Researcher: The target is a DUF5615 domain-containing protein from Actinomycetota, with this sequence: MRFLIDEMFPPVACVRLGELGHDAVHVRDRGVEACPDQDVAAVAAREGRVLVTENVKDFAAERDLVVVCVLKSRLPAQGMGPHLADLLDGWASANSQPYVGLHWPKTSG

The starting nanobody, numbered sequentially like the target, is: QLQLVESGGGLVQAGGSMRLSCAASRNISDMSIGWHRQAPGKQRELVAKIYSTSTNYADSVKGRFTISRDNTKNTVYLQMNSLKVEDTAVYYCAADDFDDFEAYWGQGTQVTVSS

Structure prediction before any mutation:
């Protein structure tokens, strides 16, 4: 699956997602780190990527995006990148053709 | 827990109109609410969504469908005009709850458009 990882998550998540067979980029790698949410959304839509973010309300009205909503506080602080990648891999396996809209993957604890 | 119940579906002739209702068991004013549909053998697709004062529609329904809400009744509506046979699907109401970090789904209501 193709992902765009938002700035609140570590870029190393993209490395782990690549090892799992996904195409993942960080907003840093697209020059939209610390940019308005509409710029982040435009990159995701243009590249056909699932946006992964904690700031889900800012994307609640988007009509062309698949947005995966993840809270940093629900991920282990140590190894956050790999844990996020494993969560997203599990979600992608269960949602091979996700509908446009917000998605709320369950954390394992 | 949030319960969503769709109603208003049924059989309608092409060119006709129909209004779907989604009744919520509690206040939904701070949620993002959407109508989705799934035709036989097809993927579930977003039809319309409302969040705050913002509304958005799938290209296939723009100008024909209108989403609205009545927060005093905890109800969201989908007004469907100029219906086509390709609008035949099960229609689902969904709510994204930013306090519970979950999506809630209704059981769906069948809409059948005959030629």
């Amino acid at each position: 699956m193709r992902f765009l990882i938002d700035e609140m998550f570590p870029p190393v998540a993209c490395v782990r997602l690549g090892e799992l067979g996904h195409d993942a980029v960080h907003v840093r790698d697209r020059g939209v780190e610390a940019c308005p949410d509409q710029d982040v959304a435009a990159v995701a839509a243009r590249e056909g990527r699932v946006l992964v973010t904690e700031n889900v309300k800012d994307f609640a009205a988007e009509r062309d995006l698949v947005v995966v909503c993840v809270l940093k506080s629900r991920l282990p602080a140590q190894g956050m990148g790999p844990h996020l990648a494993d969560l997203l891999d599990g979600w992608a396996s269960a949602n091979s053709q996700p509908y446009v809209g917000l998605h709320w993957p369950k954390t394992s604890g | 827990q949030l319960q969503l119940v769709e109603s208003g579906g049924g059989l309608v002739q092409a060119g006709g109109s129909m209004r779907l209702s989604c009744a919520a068991s509690r206040n939904i004013s701070d949620m993002s609410i959407g109508w989705h549909r799934q035709a036989p053998g097809k993927q579930r697709e977003l039809v319309a969504k409302i969040y705050s004062t913002s509304t958005n529609y799938a290209d296939s329904v723009k100008g024909r469908f209108t989403i609205s809400r009545d927060n005093t009744k905890n109800t969201v509506y989908l007004q469907m005009n100029s219906l086509k046979v390709e609008d035949t699907a099960v229609y689902y109401c969904a709510a994204d709850d930013f306090d519970d970090f979950e999506a809630y789904w209704g059981q769906g209501t069948q809409v059948t458009v005959s030629s």

Modeller: All structures and effects here come from computational prediction, and real binding may differ.

Researcher: What does the first step, Asp97Tyr/Phe101Ile in the binder's CDR3, do?

Modeller: It is predicted to diminish binding greatly. Originally, Phe101 rests against the target's Leu71 and Trp104, while Asp97 only grazes that tryptophan. The variant cannot be placed reliably on the target, and neither mutation can be blamed alone.

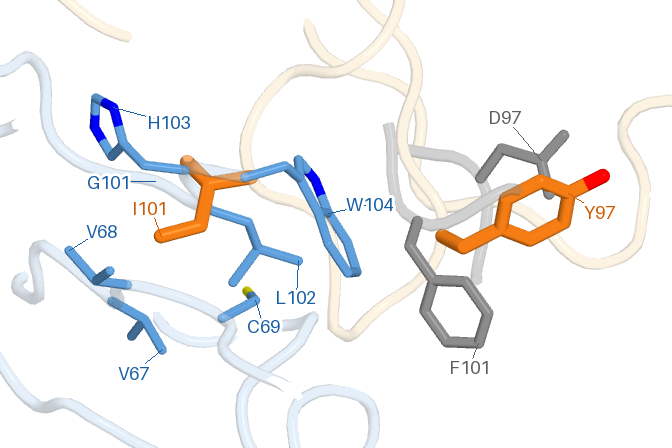
Asp97Tyr/Phe101Ile laid onto the earlier pose near target Val67 to Cys69 and Gly101 to Trp104, with old side chains gray, new ones orange and target residues blue. These views use one predicted model apiece and draw its polar contacts as dashes; the discussion ignores those that don't recur across predictions.

Researcher: What about Asp96Tyr, in the same loop?

Modeller: Predicted binding is much weaker. Asp96 lies against the target's Leu102 and Trp104 and hydrogen-bonds to the latter. With tyrosine, no dependable binding arrangement emerges, perhaps because a bulky ring cannot stand in for a small hydrogen-bond acceptor.

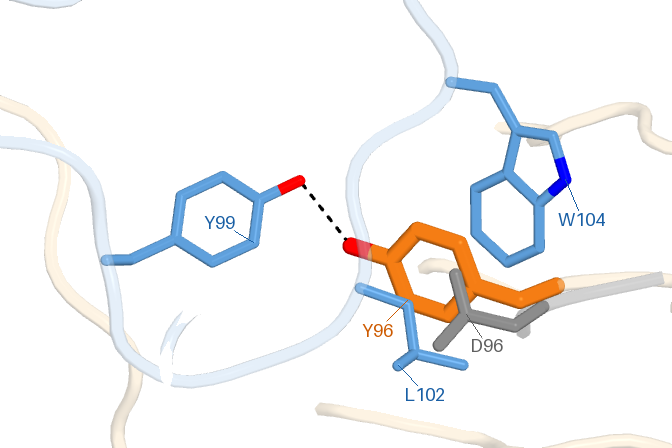
Asp96Tyr with target Tyr99, Leu102 and Trp104.

Researcher: And Asp97Phe/Phe98Val, also in CDR3?

Modeller: The predicted effect is strongly negative. Phe98 nestles among the target's Val56, Lys57, Ala60, Leu102 and Trp104, a largely hydrophobic patch that valine may be too small to cover. However, binder position 97 changes too, and the variant's placement is uncertain.

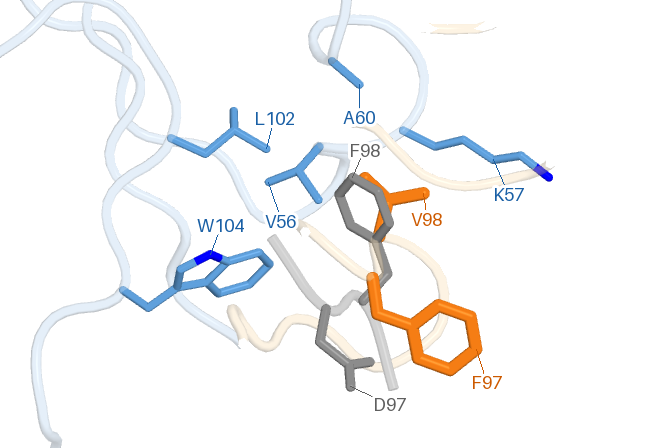
Asp97Phe/Phe98Val with target Val56, Lys57, Ala60, Leu102 and Trp104.

Researcher: How does Asp96Phe fare?

Modeller: The modelled interaction gets far weaker. The ring touches target Val56 and Trp104 but gives up aspartate's hydrogen bond and its contact with target Leu102. Elsewhere, binder Phe98 also parts from Leu102, Ser32 loses its hydrogen bond to the target's Ala60 backbone, and Asp59 loses its salt bridge with target Arg63. The added bulk may shift the whole interface.

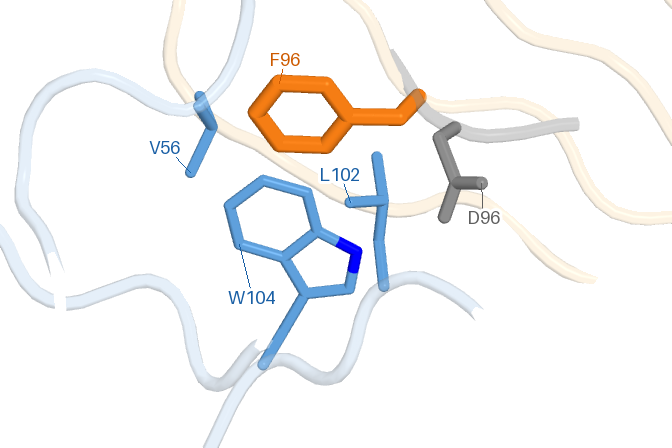
Asp96Phe with target Val56, Leu102 and Trp104.

Researcher: What happens with Phe101Lys in CDR3?

Modeller: It is predicted to boost binding and becomes the parent sequence, the basis for further comparisons. Lysine keeps the contacts with target Leu71 and Trp104, although binder Ser32 loses its hydrogen bond. Possibly lysine's hydrocarbon stem supplies enough packing while its positive tip suits the acidic CDR3.

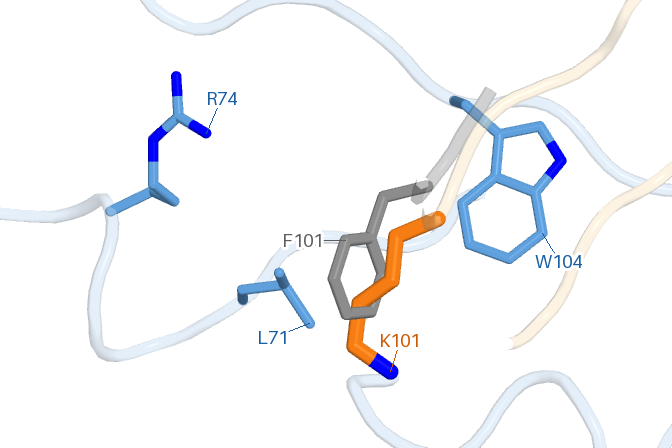
Phe101Lys with target Leu71, Arg74 and Trp104.

Researcher: Suppose that loop also takes Asp97Met/Ala103Val?

Modeller: Predicted binding is far weaker. Both original residues skim target Trp104. Met97 finds no lasting partner, and Val103 only brushes target Tyr99, Leu102 and Trp104. Binder Ser32 and Gln43 gain hydrogen bonds while Lys49 loses one to the target's Glu62 backbone, so the contacts hardly explain such a drop.

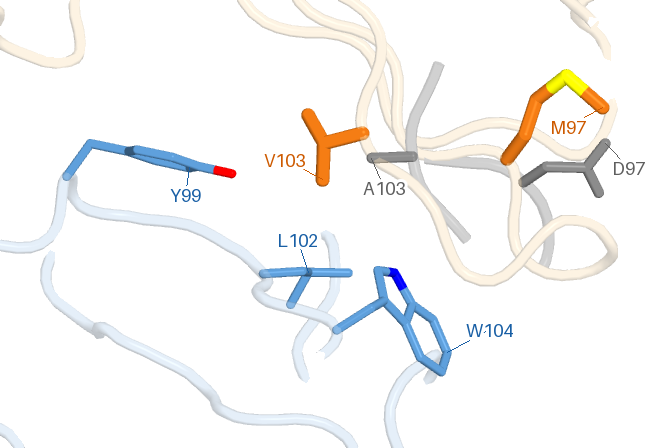
Asp97Met/Ala103Val with target Tyr99, Leu102 and Trp104.

Researcher: What does Asp96Thr do?

Modeller: It is predicted to diminish binding sharply. Threonine retains the packing against target Leu102 and Trp104 but lacks the hydrogen bond to the tryptophan. Despite some gains elsewhere, binder Lys49 also loses its bond to the target's Ala60 backbone. Since threonine is small, aspartate's carboxylate probably matters beyond its size.

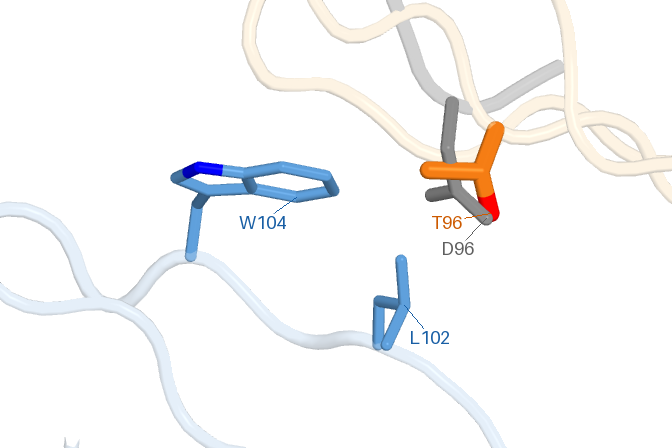
Asp96Thr with target Leu102 and Trp104.

Researcher: And Tyr51Thr, in CDR2?

Modeller: The modelled interaction gets weaker. In the parent sequence, Tyr51 leans on target Lys57 and Ala60, whereas threonine scarcely reaches the alanine. It seems too short to replace the ring's packing surface.

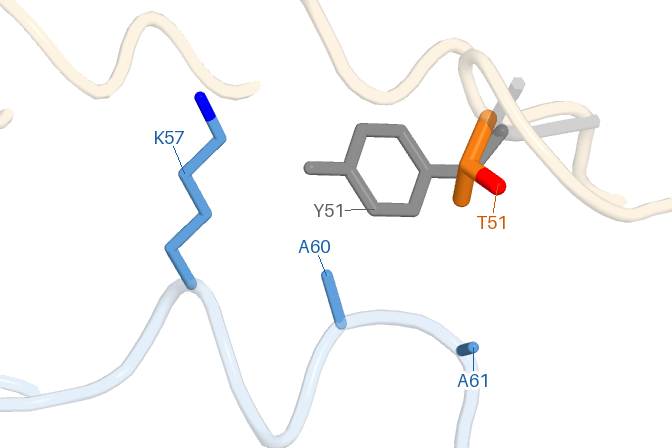
Tyr51Thr with target Lys57, Ala60 and Ala61.

Researcher: How about Ser54Asn, further along CDR2?

Modeller: Predicted binding is essentially unchanged, so serine stays. Asparagine settles against target Ala61, which serine only grazes, but that extra contact appears to be worth little.

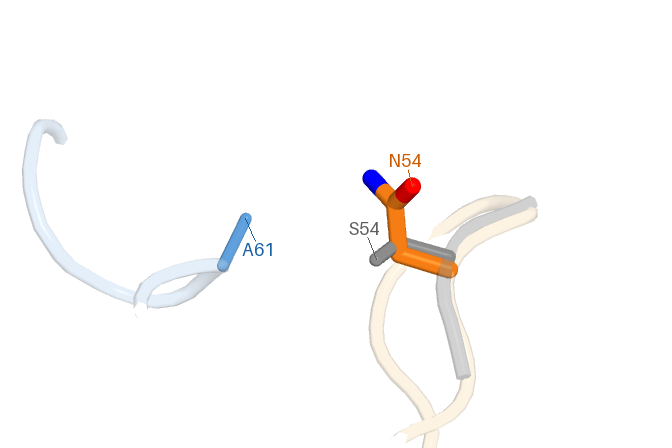
Ser54Asn with target Ala61.

Researcher: What comes of Ser54Thr/Lys101His, spanning both loops?

Modeller: The predicted effect is about neutral, and neither mutation is kept. Thr54 makes fuller contact with target Ala61, and His101 preserves the packing against target Leu71 and Trp104. Binder Ser32 regains its bond to target Ala60 while Lys49 loses its bond to target Glu62, so gains and losses may cancel.

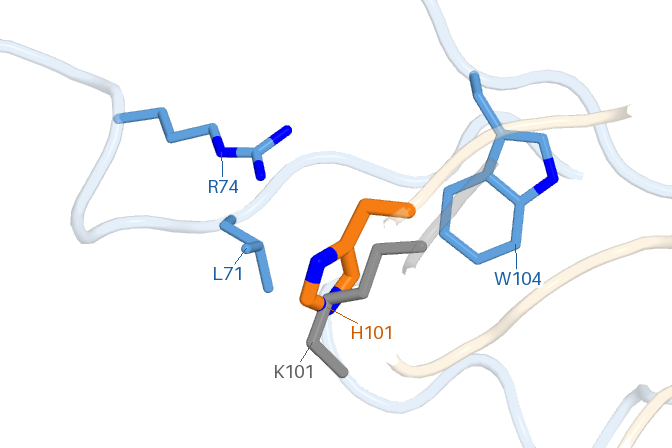
Lys101His with target Leu71, Arg74 and Trp104.

Researcher: And Asn56Tyr/Lys101Ile, again in CDR2 and CDR3?

Modeller: Predicted binding is much weaker. Tyr56 still touches target Arg63 but lacks asparagine's hydrogen bond to the target's Ala61 backbone. Ile101 keeps lysine's packing partners, and its backbone bonds to target Arg74. Meanwhile, binder Leu46 leaves target Val100, and binder Lys49 and Tyr57 lose hydrogen bonds, which may outweigh that gain.

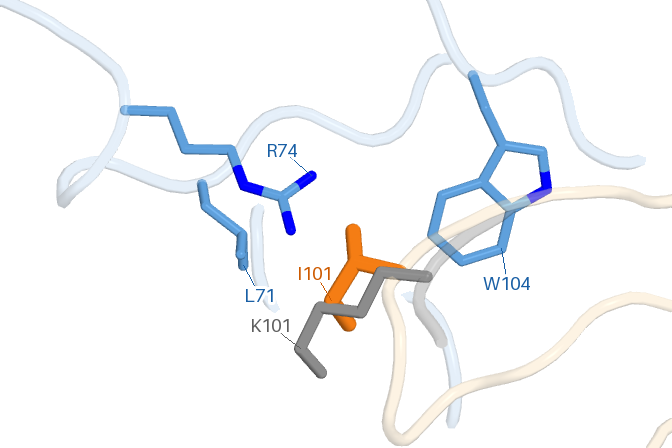
Lys101Ile with target Leu71, Arg74 and Trp104.

Researcher: What if the pair is Asn56Tyr/Lys101Leu?

Modeller: The predicted effect is negative relative to the parent sequence. Leu101 packs where lysine does, and Tyr56 trades the bond to target Ala61 for one to target Asp64. Target Arg63 loses its salt bridge with binder Asp59 and its hydrogen bond to the binder's Tyr57 backbone. Relief from the like charge of binder Lys62 apparently does not compensate.

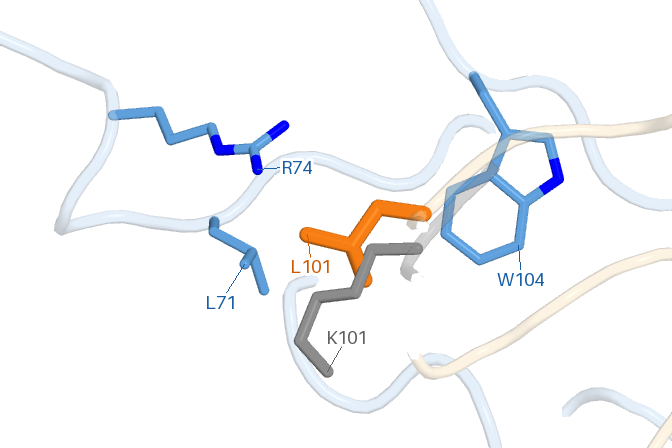
Lys101Leu with target Leu71, Arg74 and Trp104.

Researcher: How does Glu102Arg in CDR3 turn out?

Modeller: The modelled interaction gets stronger, and Arg102 joins Lys101 in the parent sequence. The contacts do not show why: both side chains merely brush target Trp104, and binder Tyr57 loses its backbone bond to target Arg63. Reducing the loop's negative charge might help.

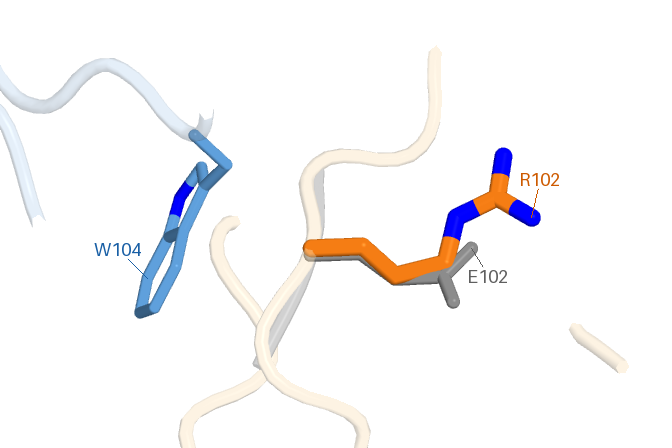
Glu102Arg with target Trp104.

Researcher: What about Tyr51Trp/Ala103Phe, in CDR2 and CDR3?

Modeller: The pair is predicted to diminish binding severely. Tyr51 normally sits against target Lys57 and Ala60, with Ala103 just reaching target Trp104, but the variant has no trustworthy placement. Either larger side chain could crowd the interface.

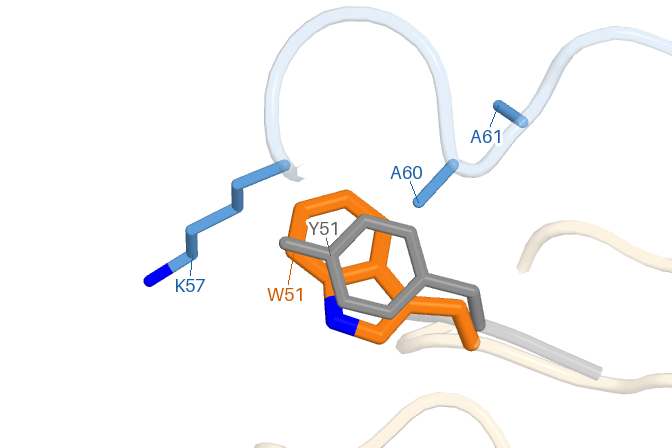
Tyr51Trp laid onto the earlier pose, with target Lys57, Ala60 and Ala61.

Researcher: And Lys49Phe in CDR2?

Modeller: Predicted binding is weaker. Lysine donates hydrogen bonds to the target backbone at Ala60 and Glu62. Phenylalanine cannot, and rests against target Ala61 instead. Binder Asn56 also loses its hydrogen bond, and Asp96 its packing against target Trp104. This stretch of target backbone seems to prefer a polar partner.

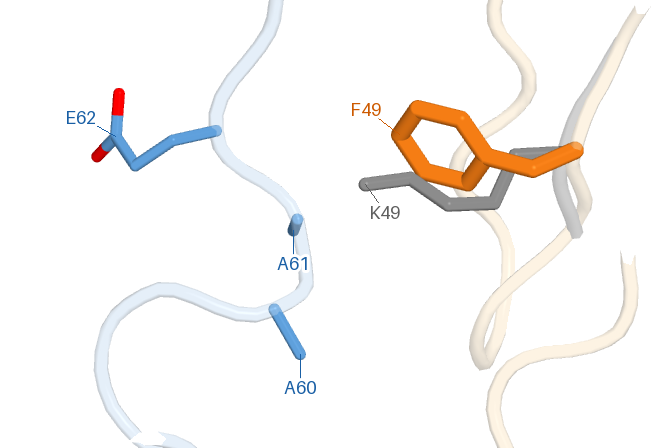
Lys49Phe with target Ala60, Ala61 and Glu62.

Researcher: What does Ser32Leu/Thr55Ile do, in CDR1 and CDR2?

Modeller: The predicted effect is positive, and both mutations enter the parent sequence. Where Ser32 hardly meets target Ala60, leucine fits against both it and target Leu102, though binder Asn56 loses its bond to target Ala61. Position 55 has no persistent contact either way. Leucine's hydrophobic packing is a plausible cause, but no step separates the two.

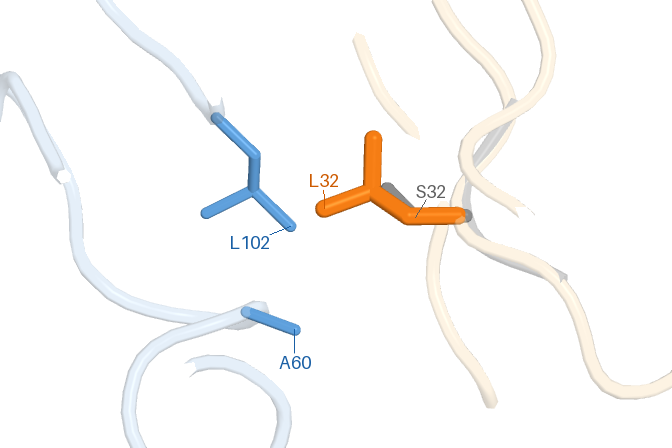
Ser32Leu with target Ala60 and Leu102.

Researcher: How does Ser54Val/Arg102Ile compare?

Modeller: The modelled interaction gets weaker. Val54 adds packing against target Ala61, and Ile102, like arginine, only skims target Trp104. These contacts leave the decline unexplained, though losing the positive charge may contribute.

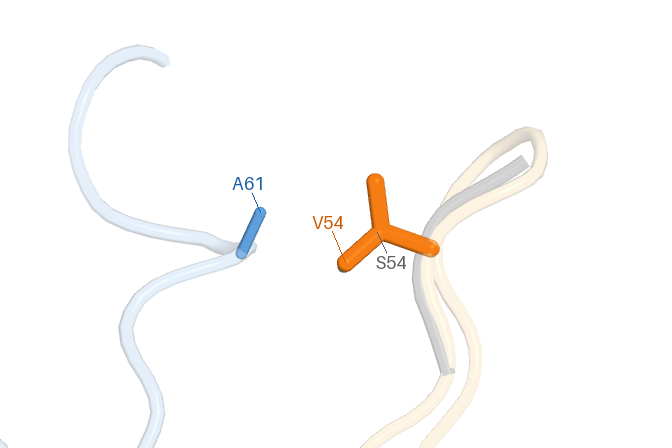
Ser54Val with target Ala61.

Researcher: And Asp96Leu?

Modeller: Predicted binding is far weaker. Aspartate here touches target Leu102 and hydrogen-bonds to target Trp104, while the variant cannot be positioned with confidence. Leucine has a similar branched shape but no polar atoms in its side chain, again suggesting that the carboxylate matters.

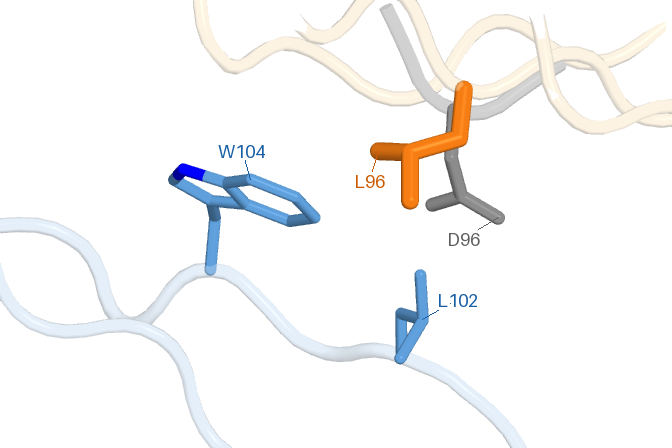
Asp96Leu with target Leu102 and Trp104.

Researcher: Which design is best overall?

Modeller: The one carrying Ser32Leu/Thr55Ile/Phe101Lys/Glu102Arg. Its predicted binding is much stronger than the starting nanobody's, and its interface is modelled with confidence. The sequence is: QLQLVESGGGLVQAGGSMRLSCAASRNISDMLIGWHRQAPGKQRELVAKIYSTSINYADSVKGRFTISRDNTKNTVYLQMNSLKVEDTAVYYCAADDFDDKRAYWGQGTQVTVSS

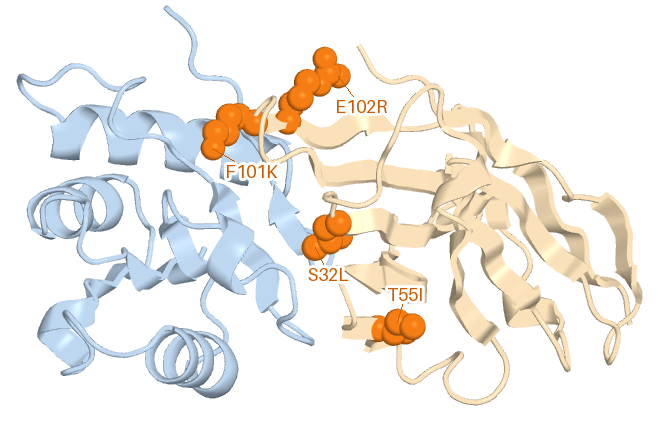
The final complex, with the target pale blue, the binder pale orange and side chains that differ from the start as orange spheres.

Researcher: What does this target want from a binder?

Modeller: The predictions favor hydrophobic cover around the target's Ala60, Leu102 and Trp104, supplied by the binder's Phe98 ring, with Tyr51 and probably Leu32 helping. They also favor specific polar partners: binder Asp96 for target Trp104, binder Lys49 for the target backbone at Ala60 and Glu62, and binder Asp59 for target Arg63. In the binder's framework, His36 and Trp105 meet target Tyr99, Leu46 meets target Val100, and Gln43 meets target Gln97. In CDR3, lysine is preferred over phenylalanine at 101 and arginine over glutamate at 102.

The predictions argue against replacing the binder's Asp96, shrinking Tyr51 or making position 49 nonpolar. Paired mutations also cast doubt on valine at 98, tyrosine at 56 and larger hydrophobic residues at 97 or 103. Extra contact alone, as at binder position 54, brings no predicted benefit.